# Reading a nanobody interface with an NTF2 fold immunity protein

The target, an NTF2 fold immunity protein from Bacteroidota (possibly one domain of it): MSKKETLVNPNPEIDGYISNAETAIKIAEAVWLPIYGEGIYNKKPFKAELKDSIWVVEGTVSPDKLGGAPYLRIQKKDGKILEVTHFQ

The starting nanobody: QVQLVESGGGLVQAGDSLRLSCAASGRTFTILELGWFRQAPGKERERVASILTFSGKTDYADSVKGRFTISRDNAKRTLYLQMNTLKPEDTAVYYCAALDPRLWQYWGQGTQVTVSS

Folding the sequences together gives this model.
Amino acid sequence: MSKKETLVNPNPEIDGYISNAETAIKIAEAVWLPIYGEGIYNKKPFKAELKDSIWVVEGTVSPDKLGGAPYLRIQKKDGKILEVTHFQ
Amino acid sequence: QVQLVESGGGLVQAGDSLRLSCAASGRTFTILELGWFRQAPGKERERVASILTFSGKTDYADSVKGRFTISRDNAKRTLYLQMNTLKPEDTAVYYCAALDPRLWQYWGQGTQVTVSS
């Protein structure tokens, strides 16, 4: 991977509109916040993995917290939200 | 808002049993999960036991499996922790916790459990 990774995405038709993990995480936060409120931030850090052109974004289950991690699947190409949940 | 109040702590001898209670009051929100945590001096707070409210599925820290039992009484809005065969390493402040659908975690003020050898 190039060390000149930027937020600029000049070829979204080729690279998809959700071109990096940071963008996927920002979208996940925007989706989760109206659903769960600021309590979502008790489940940081958030991380994103790209699997088969789908961003899987999830939070963290902490040893001193109840509940599962928030979870979102979003298509890299066009941002279609495929799944929103939190696991226990 | 949900308020949680623990009771039942105290000083006991190794091998004794103790039952903690946690009374819930305030708004009648849906609660997804309830649990007991503990914090010994100089250590981080750790989960002891938890229960999913809809399924009743329980989970326990390895250090307490077979000795502690979490349960609840929905009519009394009370969570319990039965602690059997207590050991000096169980000495801690015990906290009740609740998780709501907005992922807010509410805490009680804690109750001290001291197990002398």

The site spans a helical stretch of the target from Ile35 to Lys43, a loop from Pro63 to Ala69, strand residues Pro70 and His86, and the terminal Gln88. Numbering runs sequentially along each chain, without an antibody scheme, and every swap is in the binder. All structures and binding effects here are computed, not measured.

## The CDR3 loop

Should Q105Y be avoided in the starting design, where neither CDR3 Gln105 nor any other residue has a dependable placement on the target? Yes, predicted binding drops. The tyrosine mutant has no reliable pose either, so contacts cannot explain the loss.

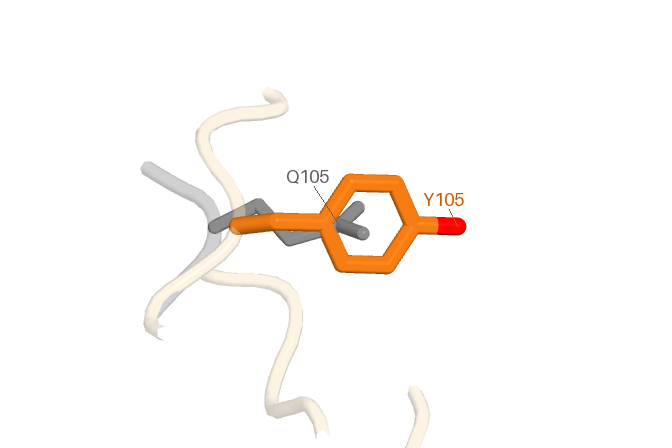
Q105Y with the old binder laid onto the new pose, the old side chain gray and the new one orange; target residues, blue in these close-ups, are too distant to appear. In every panel, a dashed line is a polar contact in that particular model; some don't hold up in repeat predictions, and the text doesn't count them.

What is the expected outcome of L99H/L103F, which replaces two CDR3 leucines with no established partners? Binding is likely impaired relative to the start. The two rings bring no settled pose, and their separate effects are unknown.

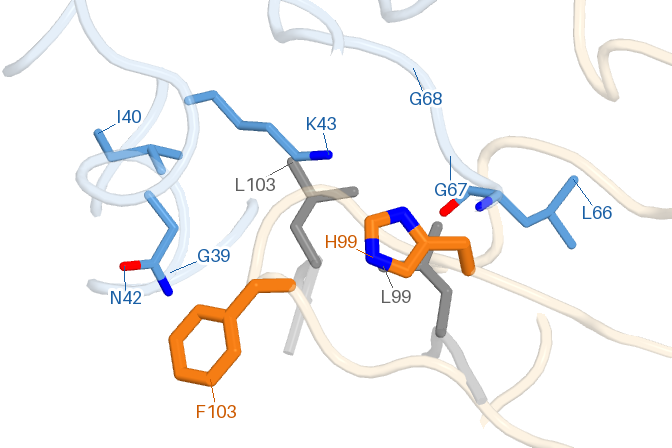
L99H/L103F with target Gly39, Ile40, Asn42, Lys43 and Leu66 to Gly68.

Does P101W/L103F, again at CDR3 positions without known contacts, give the target a stronger partner? No, the prediction is a weaker one. The placement remains uncertain, and the start is still the running best.

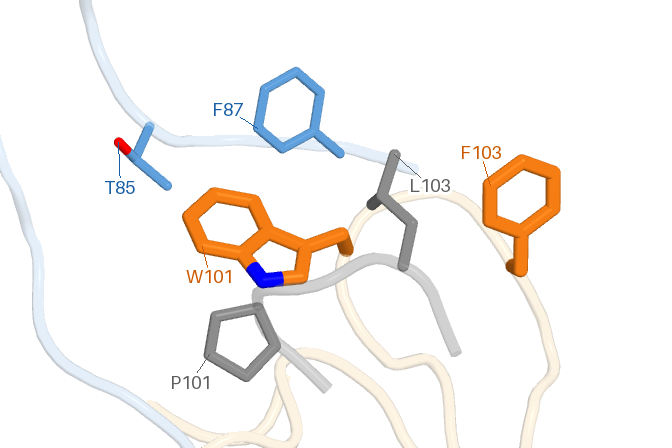
P101W/L103F with target Thr85 and Phe87, the old binder laid onto the new pose.

## CDR1 and CDR3 together

How would L34Y/L99H, replacing leucines in CDR1 and CDR3 that have no defined contacts, change the interaction? It is predicted to strengthen it, and this mutant becomes the running best. A credible pose appears, with binder His99 resting against target Leu66 and Gly67 and binder Tyr34 grazing Leu66. A flat ring plausibly suits the exposed backbone of a glycine-rich loop, but L99H was also part of a losing pair, and neither swap can take sole credit.

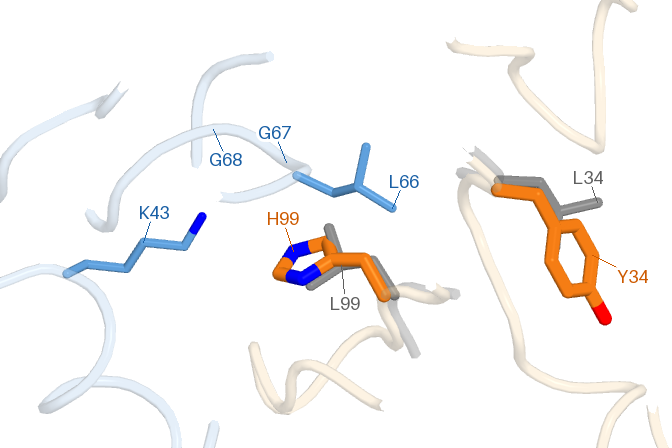
L34Y/L99H with target Lys43, Leu66, Gly67 and Gly68.

Should G35M/H99N be avoided, given that binder Gly35 brushes target Leu66 and His99 lies on Leu66 and Gly67? Yes, modelled binding drops sharply, and the pose is no longer trustworthy. Methionine may crowd a spot that had no side chain, or asparagine may cover the loop less well than a ring.

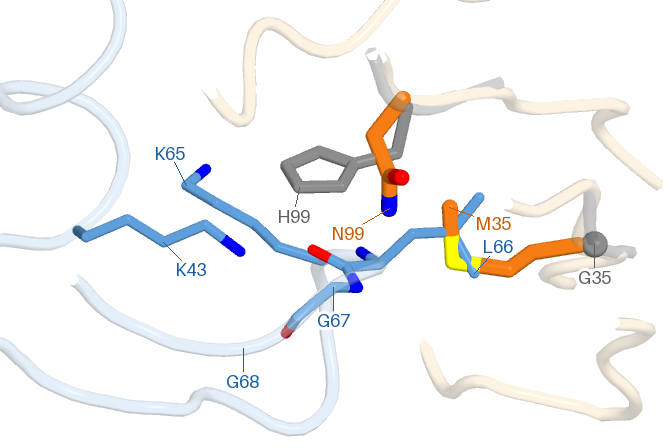
G35M/H99N laid onto the earlier pose, with target Lys43 and Lys65 to Gly68.

What is the expected outcome of P101W alone, where the binder's proline makes slight contact with target Tyr36? Binding is likely impaired relative to the running best. The mutant cannot be placed reliably. Proline restricts the backbone, and CDR3 may need that restraint in this background.

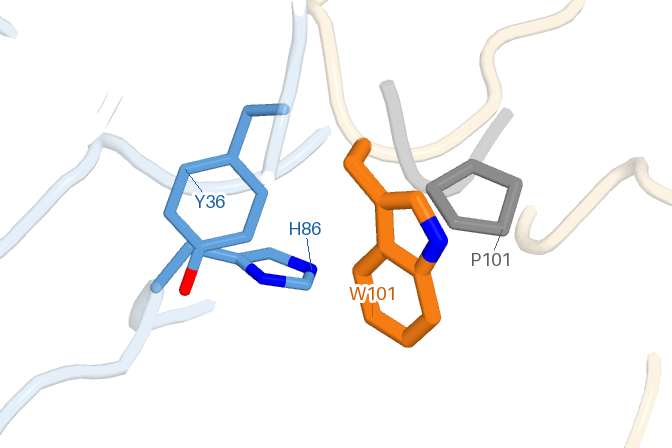
P101W laid onto the earlier pose, with target Tyr36 and His86.

Does L32E/L103F make a stronger partner? Binder Leu32 skims target His86 and Gln88, while Leu103 sits against Tyr36, Gly39, Ile40, Pro70 and His86, its backbone hydrogen-bonded to Asn42. The prediction is yes, and both swaps are carried forward.

Binder Glu32 now hydrogen-bonds to target His86, and Phe103 keeps the leucine's contacts while adding Lys43 and Ala69. Binder His99 also gains contact with Lys43 and a hydrogen bond to the Leu66 backbone. In exchange, binder Ala97, Trp104 and Gln105 leave target Leu66, Glu38 and Asn42, respectively. A polar partner for His86 and a better filled, largely nonpolar pocket could both contribute.

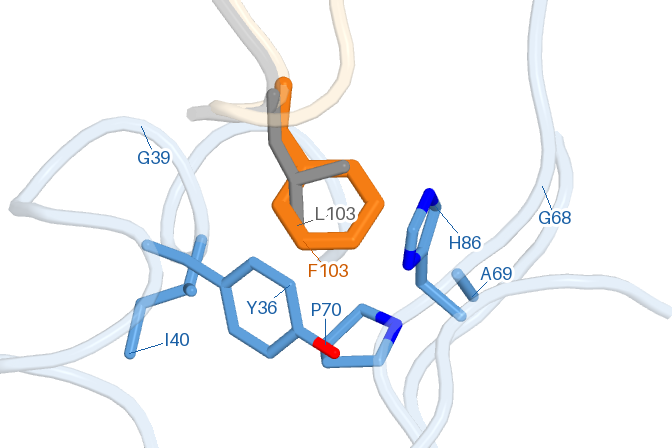
L103F with target Tyr36, Gly39, Ile40, Gly68 to Pro70 and His86.

How would Y34F/G35R change the interaction, when both CDR1 residues only graze target Leu66? It would weaken it greatly in the model, leaving no dependable pose. Both mutants that enlarge Gly35 fare badly, which suggests little room there, though each carries a second swap.

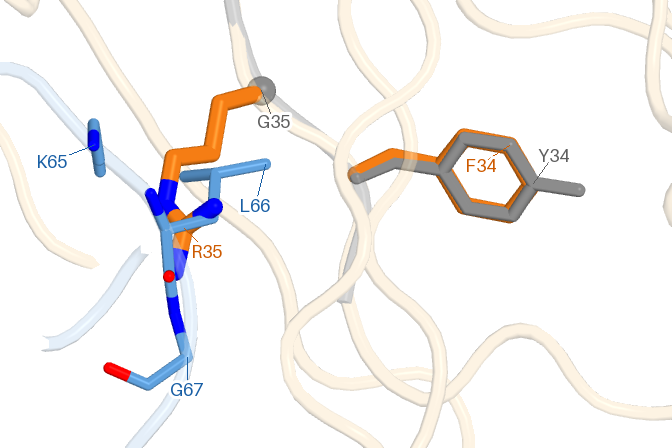
Y34F/G35R laid onto the earlier pose, with target Lys65, Leu66 and Gly67.

Should E32M/F103W be avoided, with binder Glu32 bonded to target His86 and Phe103 seated between the helix and Pro70? Yes, predicted binding falls steeply, and the pose becomes uncertain. Methionine cannot reproduce the glutamate's hydrogen bond, and tryptophan may be too large for the pocket. Either could be responsible.

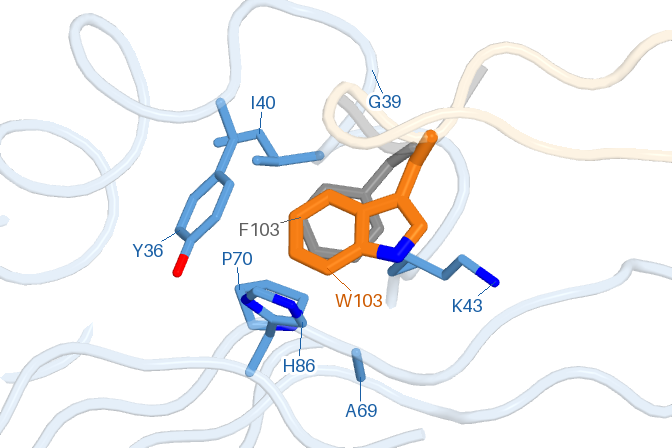
F103W with target Tyr36, Gly39, Ile40, Lys43, Ala69, Pro70 and His86.

What is the expected outcome of E33K, where the CDR1 glutamate leans on target Leu66 and hydrogen-bonds to the Gly67 backbone? Binding is likely much impaired, and no convincing pose remains. A carboxylate can accept a hydrogen bond from a backbone NH, whereas lysine's amino group only donates. The new positive charge may also be unwelcome near the target's lysines.

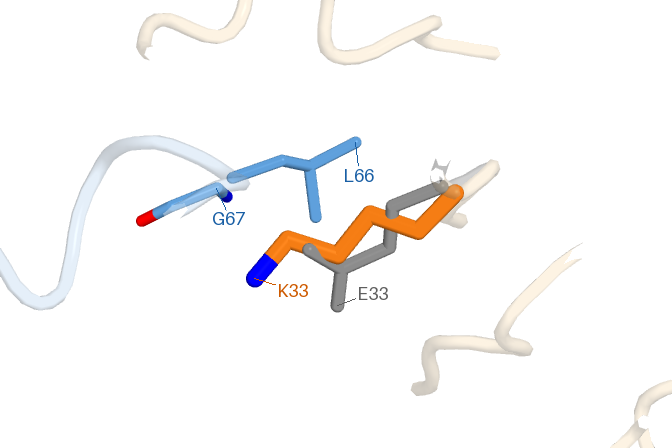
E33K laid onto the earlier pose, with target Leu66 and Gly67.

Does P101V, replacing a proline that lightly touches target Tyr36 and His86, make a stronger partner? No, a far weaker one is predicted, with no reliable placement. Such faint contacts hardly explain the loss. Valine may give up proline's restraint without offering enough surface in return.

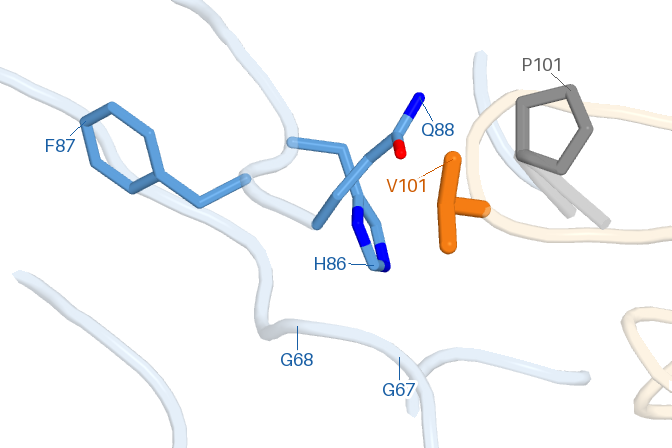
P101V with target Gly67, Gly68 and His86 to Gln88.

## CDR2 and the far end of CDR3

How would F54S/W104Q change the interaction, when CDR2 Phe54 has no lasting partner and CDR3 Trp104 rests on target Gly39? It is expected to strengthen it, and the mutant becomes the running best. Binder Ser54 just reaches target Gln88, while Gln104 brushes Gly39 and Asn42. These light contacts do not account for the gain, though smaller polar side chains may suit the rim better than underused aromatic rings.

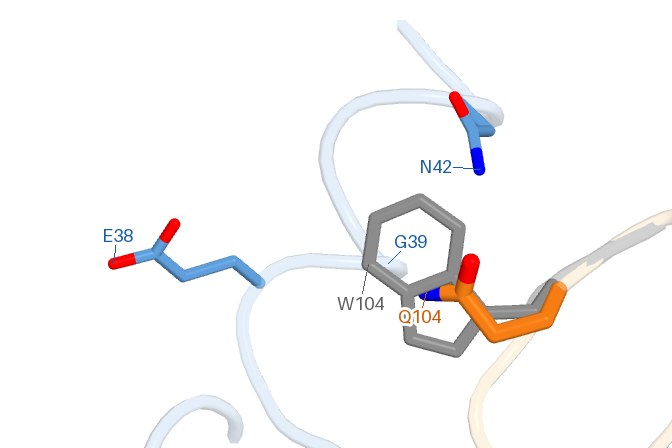
W104Q with target Glu38, Gly39 and Asn42.

Should Q105Y be avoided now that binder Gln105 lies against target Lys65 and Leu66 and hydrogen-bonds to the Leu66 backbone? Yes, computed binding drops. Tyrosine keeps the Leu66 contact and bond but loses Lys65. Binder Arg47 gains target Asp64 and a bond to the Pro63 backbone, while binder Phe37 loses Asp64 and Lys65, and His99 loses Lys43. The larger ring seems to shift how the target loop sits against the framework.

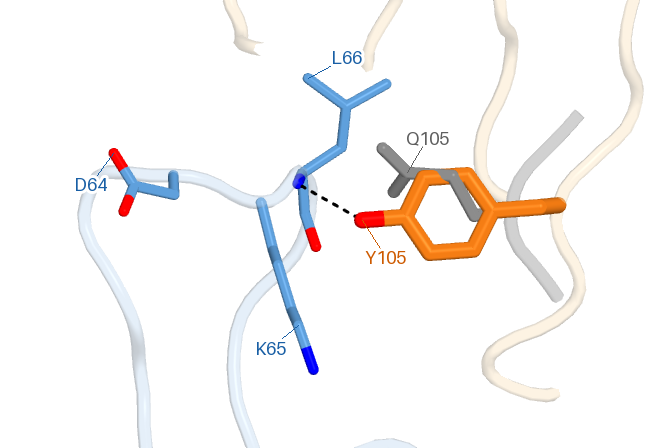
Q105Y with target Asp64, Lys65 and Leu66.

## The target's loop, strands and helix

What is the expected outcome of E32N/H99W? Binder Glu32 bonds to target His86 and touches Gln88, while His99 contacts Lys43, Leu66 and Gly67 and bonds to the Leu66 backbone. Binding is likely much impaired relative to the running best. Asn32 only skims His86, and Trp99 covers Leu66, Gly67 and His86 but loses Lys43. Both hydrogen bonds are gone, and the added bulk apparently cannot replace them.

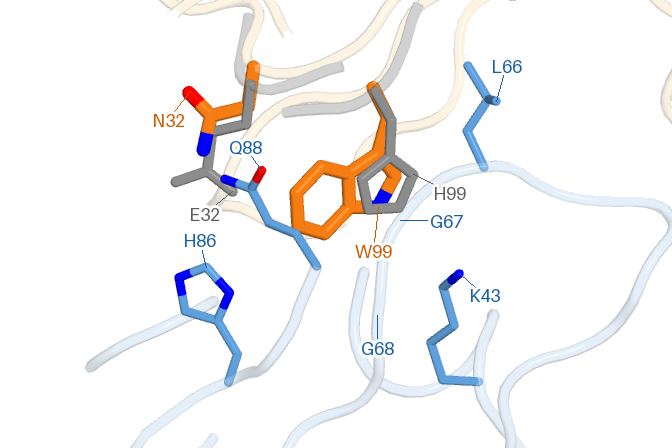
E32N/H99W with target Lys43, Leu66 to Gly68, His86 and Gln88.

Does F103Y make a stronger partner, given that the binder's phenylalanine contacts target Tyr36, Gly39, Ile40, Lys43, Ala69, Pro70 and His86? No, the model predicts a weaker one. Tyrosine keeps all these neighbors and the backbone bond to Asn42, but binder His99 loses target Lys43 and its bond to Leu66. The hydroxyl may be costly to bury, or may nudge the nearby histidine out of place.

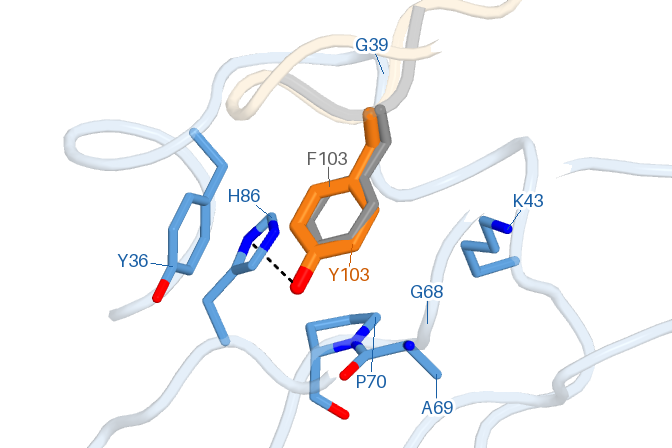
F103Y with target Tyr36, Gly39, Lys43, Gly68 to Pro70 and His86.

How would L52M/F103M change the interaction, with CDR2 Leu52 against target Gln88 and Phe103 in that same pocket? It is predicted to weaken it. Binder Met52 still meets Gln88, and Met103 keeps most of the pocket but no longer reaches Ala69. A flexible chain probably fills the space less well than a ring, although L52M may share the blame.

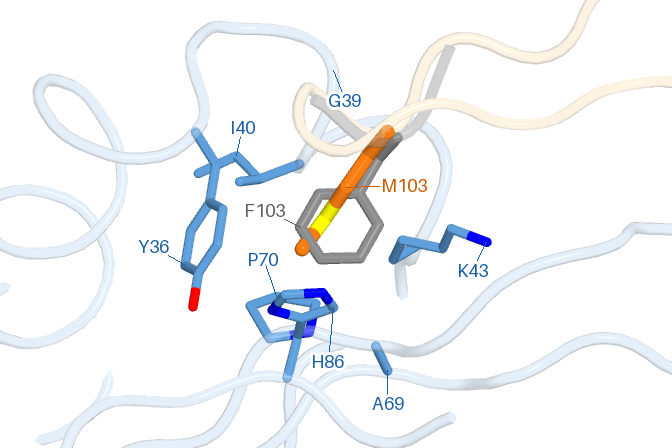
F103M with target Tyr36, Gly39, Ile40, Lys43, Ala69, Pro70 and His86.

Should Q105L be avoided, where the binder's glutamine touches target Lys65 and Leu66 and bonds to the Leu66 backbone? Yes, expected binding drops. Leucine keeps the packing but cannot form the bond, and binder His99 loses both Lys43 and its own bond to Leu66. Together with Q105Y, this suggests that the position needs a slim side chain that can also hydrogen-bond.

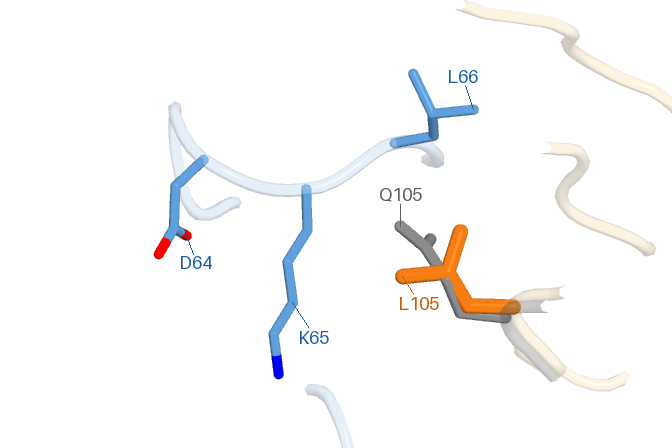
Q105L with target Asp64, Lys65 and Leu66.

What is the expected outcome of P101W in the present running best, where the proline grazes target Tyr36 and His86? Binding is likely improved, and the swap is kept. Binder Trp101 lies against Tyr36, giving it a broad aromatic partner. The same swap lost earlier, before L32E/L103F and F54S/W104Q were in place. Those changes may let CDR3 do without proline, provided its replacement offers more surface than valine.

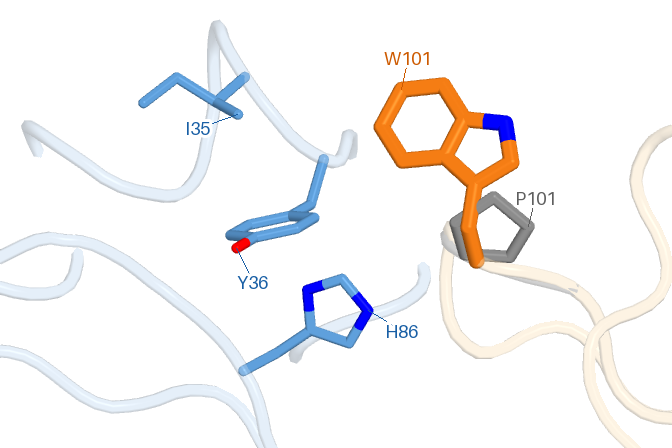
P101W with target Ile35, Tyr36 and His86.

## The interface as a whole

The best design overall carries L32E/L34Y/F54S/L99H/P101W/L103F/W104Q: QVQLVESGGGLVQAGDSLRLSCAASGRTFTIEEYGWFRQAPGKERERVASILTSSGKTDYADSVKGRFTISRDNAKRTLYLQMNTLKPEDTAVYYCAAHDWRFQQYWGQGTQVTVSS

It is predicted to bind far better than the start, with a confidently modelled interface.

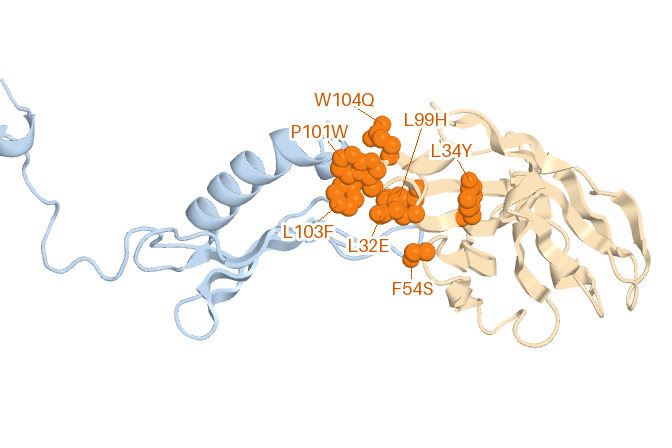
The final complex, with the target pale blue, the binder pale orange and the side chains that differ from the start as orange spheres.

At the target's helix and Pro70, the predictions favor a nonpolar ring of phenylalanine's size at binder position 103, with its backbone bonded to Asn42. Target Tyr36 is covered by binder Trp101, which helps only in the later background, and by Arg102, which also bonds to its backbone.

Along the target's loop, they favor side chains that both pack and hydrogen-bond. Binder Glu33 bonds to the Gly67 backbone, His99 and Gln105 bond to the Leu66 backbone, and His99 also bonds to Lys43. Framework Phe37 lies against Asp64 to Leu66. Near the target's C-terminus, binder Glu32 bonds to His86, while Ser54 bonds to Gln88 and Leu52 packs beside it.

The predictions argue against lysine at binder position 33, valine at 101, tyrosine at 103, and leucine or tyrosine at 105. Less certainly, since the evidence comes from paired swaps, they disfavor enlarging Gly35, replacing Glu32 or His99, and putting tryptophan or methionine at 103.